Designing a minibinder for a bacterial PIN domain

A tryptophan with a histidine and several alanines for neighbors marks the largely helical site we are aiming at on a bacterial PIN domain-containing protein. Its partner here is a 71-residue minibinder. Every structure, contact and effect on binding below comes from prediction, not from laboratory testing.

Target: MKAVFIDTSAFLAALDKGDKFHPAAANKWSALARGKSELWTTDYVRLESWSLIQRRLGAEAVMAFQDDWLPLCKIHEVGPDGFERAAAQWRIAQRRNLSLVDLTSFDAMRQLAIRTALAFDQHFQEMGYLEVEA

Starting binder: MSLLEFAFDNLGEDEGFVELIAEDLRRRKRRRRRREALEEIEEGLERYLERVGATPEAREAVRRVRRRVRR

Predicted structure:
């Protein structure tokens, strides 16, 4: 059973039937269920996902996220040390468009030794993480 | 959309969606009465058959869900 990191884009793509990645998300979420994968996310991804889902899809979608989708995952707490490591990386990164949430996600993946992500954000692949294969 | 809606929208495509329904039921047992959760799943299966038709493939998908959730 492999551990897989779940990014904000994966939750949004599943929850929003109109998302252009929705069909790909369906296939990849199904593959994770077949493989009985151990799913992880972070408390920062949770906050980002809640905010984005509420803004784009409304309260009913937030309840589905919180009650149905998020509980599929174990939640890594970023904590003050995780924040400071990510912020330091942000300051030295030559690509200032890399979000702090992404950096905390990469830090969590390193600490948990997770190499595979379900994400539709190209930064995960650019950092060398494996994609979920459907 | 809810996890069950997502799974029912794709139920005939592969067995991973059957597993998602089973996982949803398992988590609901910890928070709800078993009967209520199973009734909701049965209602979803009926709606699925009405939407896609009672073809052999659709009936097989329904049987897979029933077998998985009634254990």
């Amino acid at each position: 059973m492999k551990a897989v990191f779940i990014d904000t884009s994966a939750f949004l793509a599943a929850l929003d039937k109109g998302d252009k990645f929705h069909p790909a998300a369906a296939n990849k979420w199904s593959a994770l269920a077949r493989g009985k994968s151990e799913l992880w996310t972070t408390d920062y991804v949770r906050l980002e996902s809640w905010s984005l889902i509420q803004r784009r899809l409304g309260a009913e979608a937030v309840m589905a996220f919180q009650d149905d989708w998020l509980p599929l995952c174990k939640i890594h707490e970023v904590g003050p040390d995780g924040f400071e490591r990510a912020a330091a990386q942000w300051r030295i990164a030559q690509r200032r468009n890399l979000s702090l949430v992404d950096l905390t996600s990469f830090d969590a993946m390193r600490q948990l030794a997770i190499r595979t992500a379900l994400a539709f954000d190209q930064h995960f692949q650019e950092m060398g993480y494996l994609e979920v294969e459907a | 959309m809810s996890l069950l809606e997502f799974a029912f929208d794709n139920l005939g495509e592969d067995e991973g969606f059957v597993e998602l329904i089973a996982e949803d039921l398992r988590r609901r047992k910890r928070r709800r009465r078993r009967r209520e959760a199973l009734e909701e799943i049965e209602e979803g299966l009926e709606r699925y058959l009405e939407r896609v038709g009672a073809t052999p493939e659709a009936r097989e998908a329904v049987r897979r869900v029933r077998r998985r959730v009634r254990r």

The binder meets the target mainly through its first two helices and the loop between them. Each step edits the running best, initially the starting binder, and is compared with it.

What does L3E do in the first helix? Prediction: the edit is damaging, and it is dropped. The binder's L3 packs against the target's D68, W69 and L72, and its backbone hydrogen bonds to D68. With glutamate, no reliable pose emerges. The likely trouble is a negative charge placed among greasy side chains and beside an aspartate.

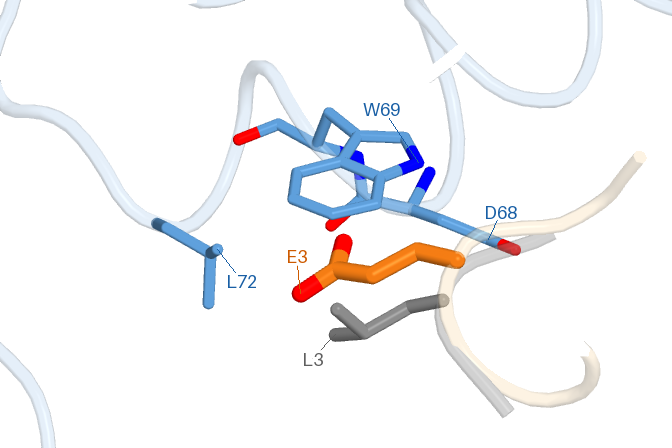
L3E laid onto the earlier pose beside the target's D68, W69 and L72, with the old side chain gray, the new one orange and target residues blue. Here and below, any dashes link polar atoms that lie close in one sampled model; the text counts only contacts that most of the models share.

How about R27Q, in the second helix? Prediction: it is tolerated, with no real change, so the starting binder stays. Arginine rests on the target's P71 and L72, while glutamine only grazes them, along with D67 and D68. That packing seems to contribute little.

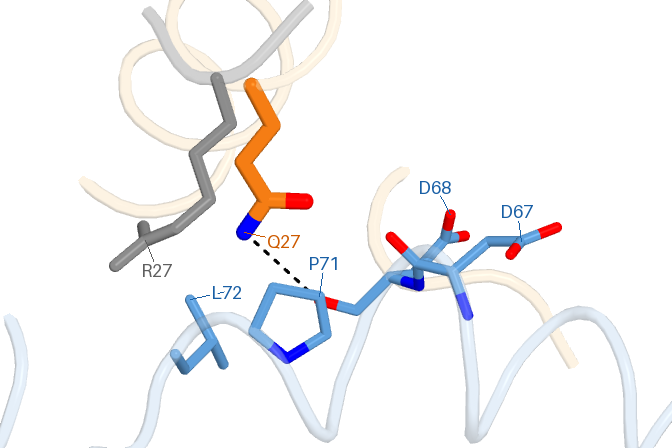
R27Q with the target's D67, D68, P71 and L72.

What happens with D24L, on the same helix? Prediction: the variant is expected to be a stronger binder and becomes the running best. The binder's D24 sits close to the target's D68, two negative charges side by side. Leucine packs against D68 instead, so the gain plausibly comes from trading repulsion for contact.

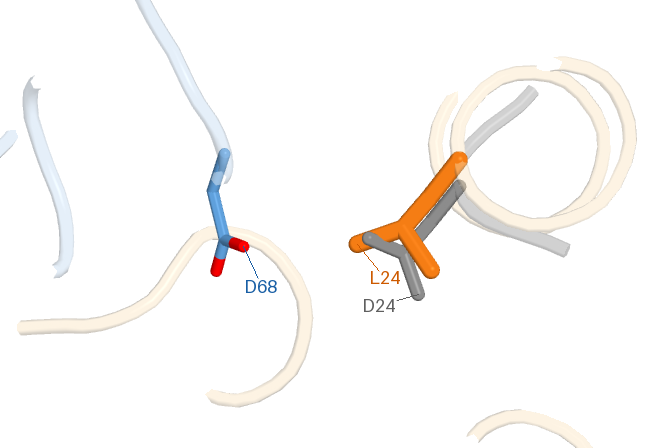
D24L with the target's D68.

What comes of L4M/D9N in the first helix? Prediction: the effect is strongly negative, and both edits are discarded. L4 only brushes the target's D68, while D9 forms a salt bridge with the target's K17. The variant cannot be placed with confidence. Losing the charge pair is a reasonable suspect, though neither edit is tested alone.

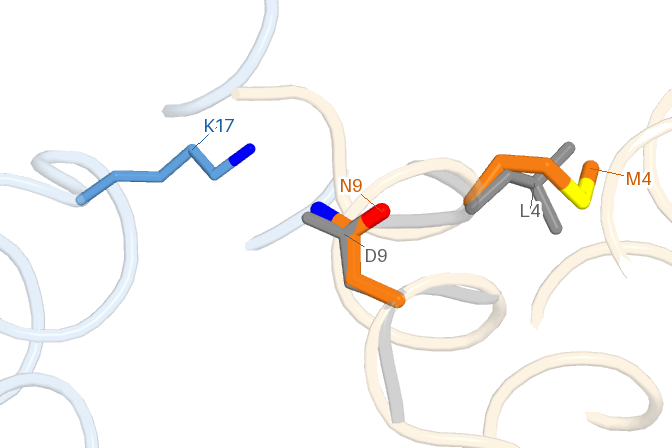
L4M/D9N with the target's K17.

And R28L, a turn along from L24? Prediction: it is inferior by the score and is not kept. In the running best, the binder's R28 forms a salt bridge with the target's D68. Leucine cannot supply that charge, which may be why its pose is uncertain. The side chain that suits position 24 does not suit 28.

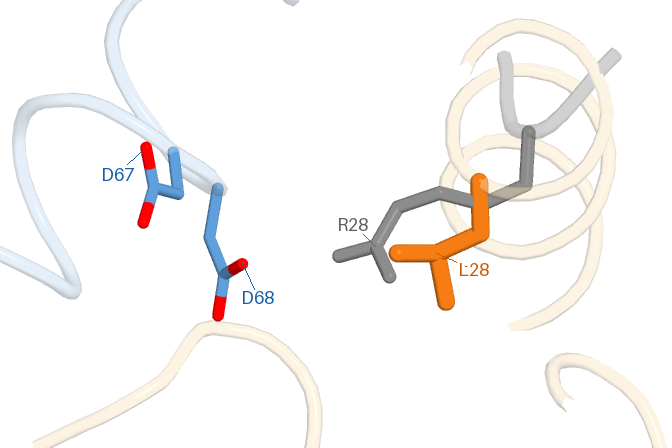
R28L with the target's D67 and D68.

Where does R26Q, also in the second helix, leave us? Prediction: with what is expected to be a weaker binder, so arginine stays. R26 has no steady contact with the target, yet the glutamine variant has no dependable pose. The contacts do not explain this.

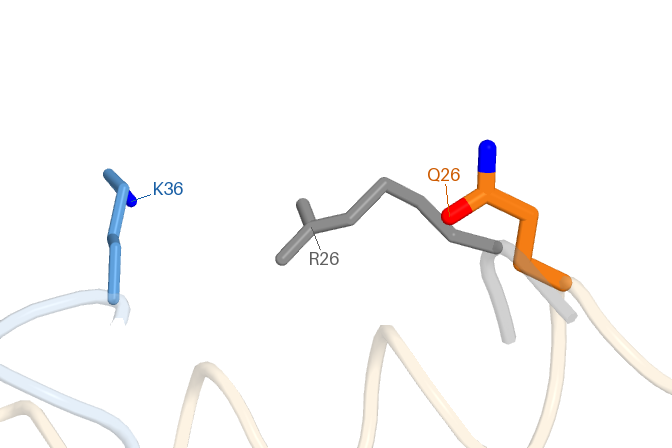
R26Q with the target's K36.

What is the effect of F6I in the first helix? Prediction: it is severely damaging and is rejected. The binder's F6 nestles among the target's A14, H22, A26, W29 and W69. With isoleucine, the binder finds no convincing position. Since both residues are hydrophobic, the pocket probably needs the reach and flat face of a ring.

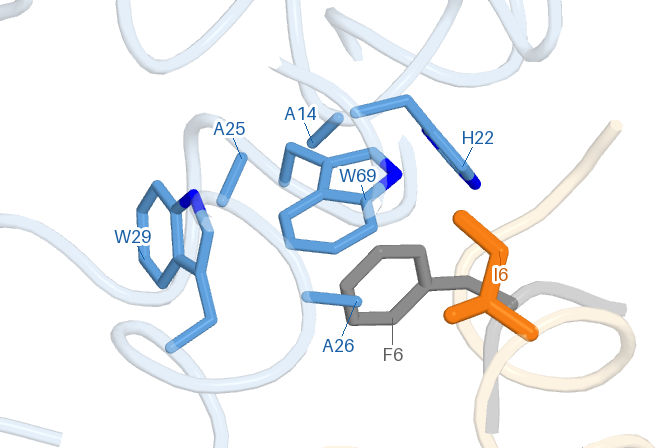
F6I with the target's A14, H22, A25, A26, W29 and W69.

How does E13G/D14R fare in the connecting loop? Prediction: the variant is expected to be a much weaker binder and is set aside. E13 just skims the target's N27, but D14 hydrogen bonds to the target's S30 and pairs with R34. No trustworthy pose remains. Arginine could repel R34 and glycine could loosen the loop, but the two effects cannot be separated.

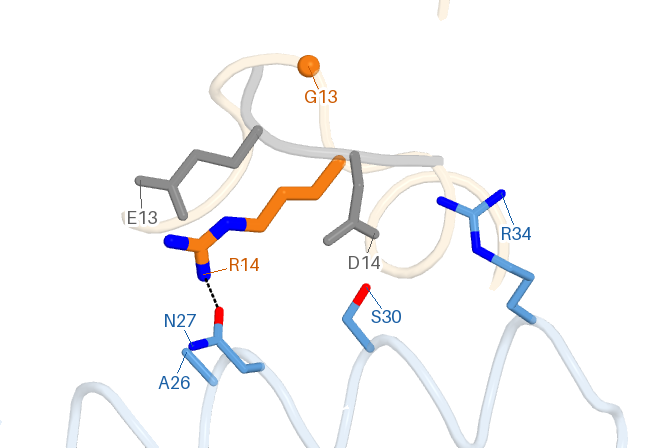
E13G/D14R with the target's A26, N27, S30 and R34.

What about R26D? Prediction: the effect is negative, and the running best stands. As with glutamine, the pose becomes uncertain without any steady contact to lose. Both replacements remove a positive charge, so R26 may help through overall charge or the binder's own fold, though that is a guess.

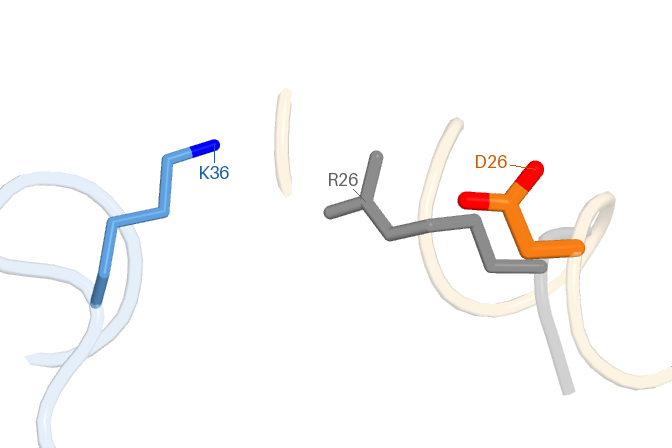
R26D with the target's K36.

What follows from F6D/E23A, one edit in each contacting helix? Prediction: the pair is far inferior by the score and goes no further. F6 fills the pocket by the target's W29 and W69, and E23 leans on the target's L72. The new complex is unresolved. Burying an aspartate is the likelier problem, since even isoleucine does poorly at position 6, but E23A may contribute.

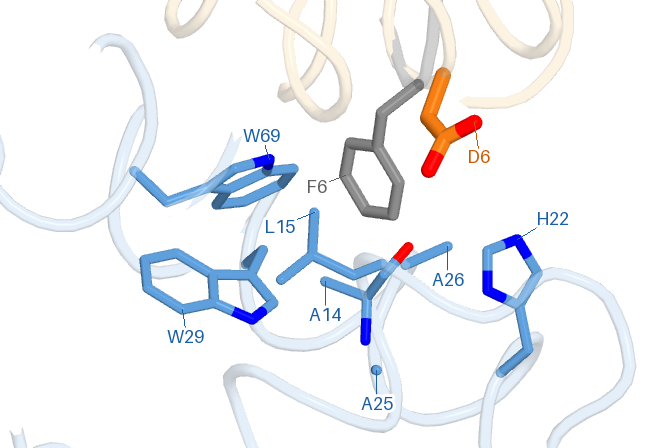
F6D laid onto the earlier pose among target residues including A14, H22, A26, W29 and W69.

What does F17M/R33G bring? Prediction: it is advantageous, and both edits join D24L in the running best. In the second helix, M17 packs on the target's A26 and S30 just as F17 does. Position 33, in a binder loop, makes no lasting contact either way. Flexible methionine may fit more easily, or glycine may ease the turn, but the unchanged contacts do not settle it.

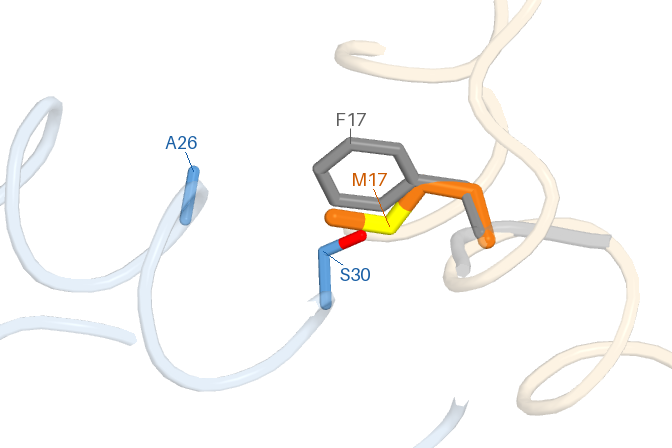
F17M with the target's A26 and S30.

How does L3I/F6K/D14E/M17L compare? Prediction: the effect is strongly negative, and none of the edits is kept. All four positions touch the target: L3 at D68, W69 and L72, F6 in the pocket, D14 at S30 and R34, and M17 at A26 and S30. The variant yields no credible arrangement. Lysine in the aromatic pocket is the most drastic change, although the milder edits cannot be cleared.

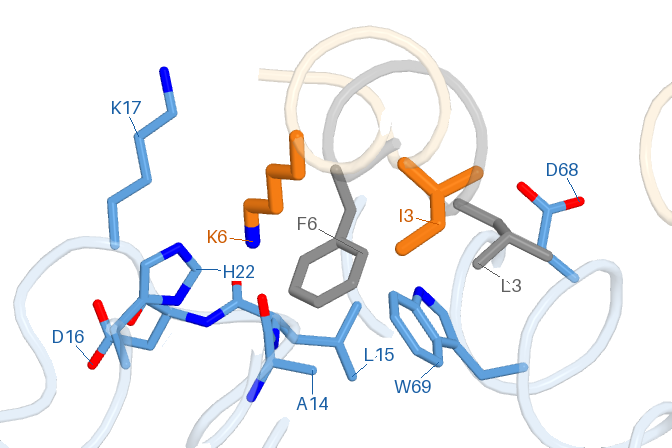
L3I and F6K laid onto the earlier pose near target residues including A14, H22, D68 and W69.

What about F8L, in the first helix? Prediction: the variant is expected to be a stronger binder and takes over as the running best. Neither residue holds a contact with the target. Elsewhere, the binder's D14 gains packing on the target's R34, and its E23 and R27 on L72. The smaller side chain may let the helices settle differently, an indirect benefit.

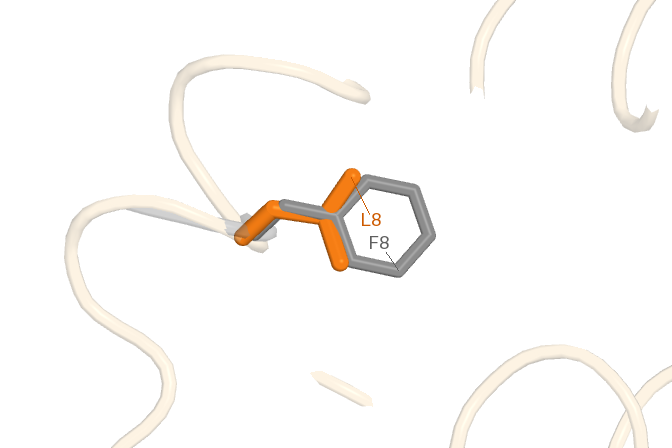
F8L, with no target residue close enough to be drawn.

What happens with D14Y/E19L/E23A/R31E, spread over the loop and second helix? Prediction: the set is damaging and is left behind. Y14 gives up the salt bridge to the target's R34 and lies on its A26, N27 and S30. L19 adds R34 to the existing contact with A33, A23 hardly reaches L72, and E31 loses a faint touch on D67 and P71.

Elsewhere, the binder's G16 gains a hydrogen bond to S30 and its R28 one to the backbone of D67, while its R27 slips off L72. The new contacts seem not to repay the lost charge pair and L72 packing, though no single edit can be blamed.

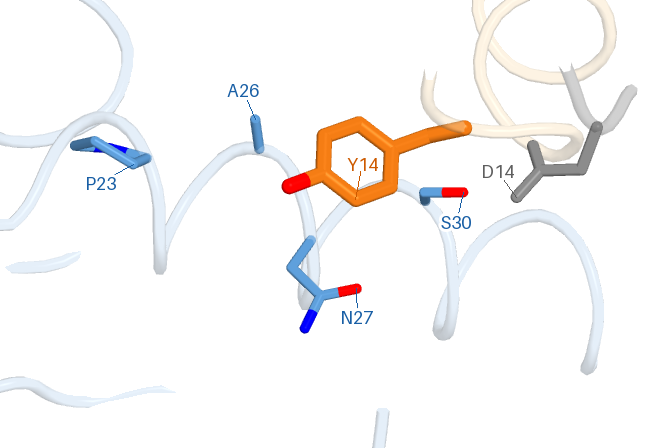
D14Y, with the old binder laid onto the new pose, beside the target's P23, A26, N27 and S30.

And L3Y/L4A/N10S/E19G? Prediction: the variant is far inferior by the score, so the running best is unchanged. Beforehand, L3 sits against the target's D68, W69 and L72, L4 grazes D68, N10 packs on A26 and E19 on A33. Afterwards, the placement is unreliable. Tyrosine may crowd the leucine's spot and glycine may weaken the second helix, but the causes are entangled.

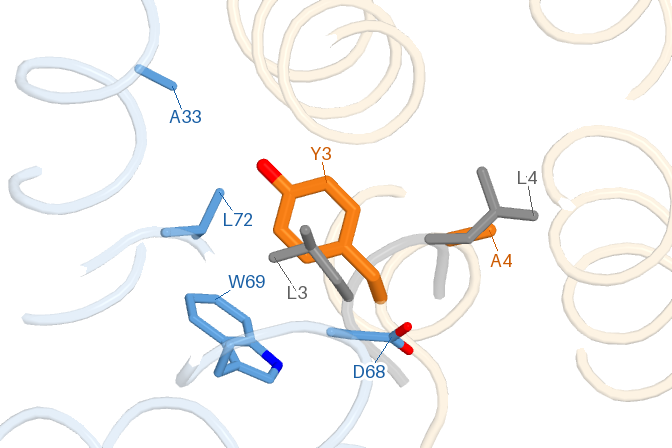
L3Y and L4A with the target's A33, D68, W69 and L72.

What does M1F/E5D/E23L/R27N do? Prediction: the effect is positive, and all four edits enter the running best. At the binder's tip, M1 packs on the target's L15 and K17 and shares a backbone hydrogen bond with L15. F1 keeps only the L15 packing but reaches L57, E60 and A61.

Position 5 stays out of steady contact, and L23 touches the target's L72 more lightly than E23. The binder's N27 keeps arginine's packing and backbone hydrogen bond at P71 but lets go of L72. A ring on a new, partly hydrophobic patch is an appealing explanation, though it is not tested alone.

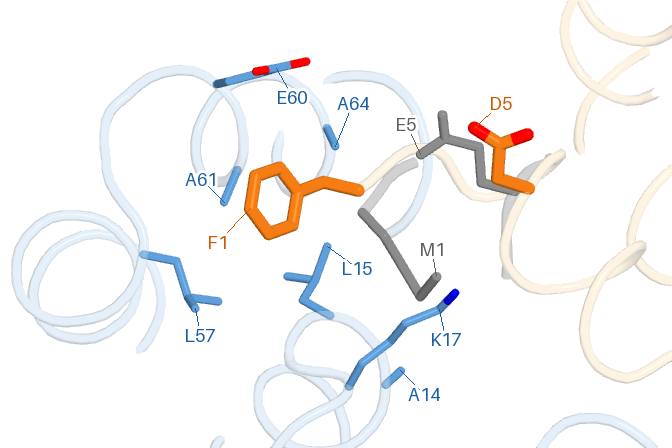
M1F and E5D with target residues including L15, K17, L57, E60 and A61.

How does G16Y/E19F fare in the second helix? Prediction: it is expected to be a far weaker binder and is not adopted. G16 lies lightly against the target's S30, A33 and R34, while E19 packs on A33 and forms a salt bridge with K36. No clear pose survives. Two large rings may not fit this close approach, and phenylalanine cannot pair with lysine.

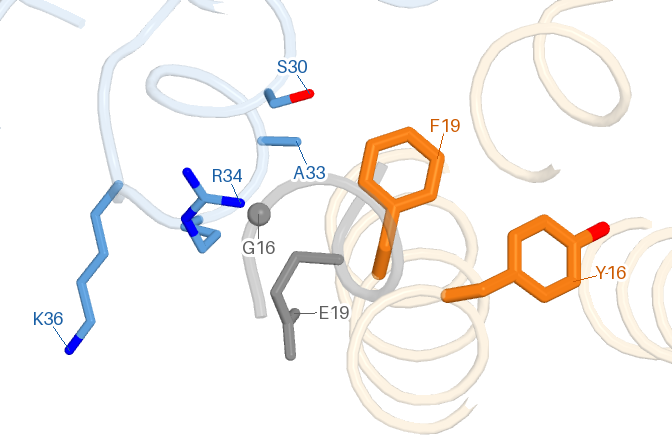
G16Y/E19F with the target's S30, A33, R34 and K36.

The best design overall carries M1F/E5D/F8L/F17M/E23L/D24L/R27N/R33G. It is expected to be a much stronger binder than the start, and its interface is predicted with confidence.

Final binder: FSLLDFALDNLGEDEGMVELIALLLRNRKRRRGRREALEEIEEGLERYLERVGATPEAREAVRRVRRRVRR

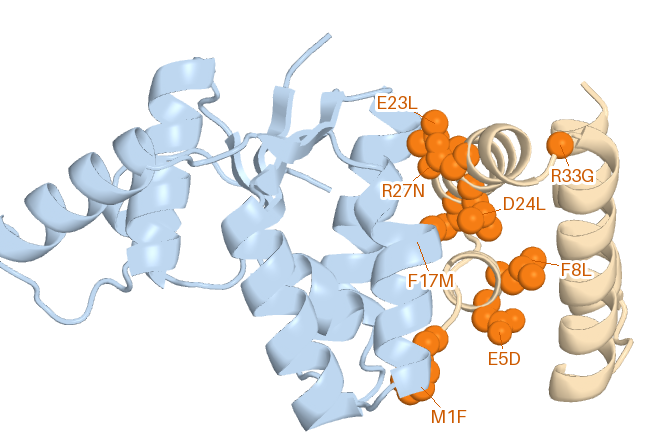
The final complex, with the target pale blue, the binder pale orange and side chains that differ from the start as orange spheres.

So what does this target want? The predictions favor a hydrophobic center, with the binder's F6 in the pocket by the target's W29 and W69, and L3 against W69 and L72. Around it, the favored design lays F1 on the target's L15 and L57, M17 on A26 and S30, and L20 on A33, while its N27 hydrogen bonds to the backbone of P71.

At the rim, they favor complementary charges: the binder's D9, D14 and E19 face the target's K17, R34 and K36, and its R28 and R31 face D68 and D67. Of these, only R28 is tested alone. Away from steady contact, they prefer leucine at 8 and arginine at 26. They argue against acids at binder positions 3 and 24 near the target's D68, against giving up the ring at 6 and, less certainly, against bulky rings at 16 and 19.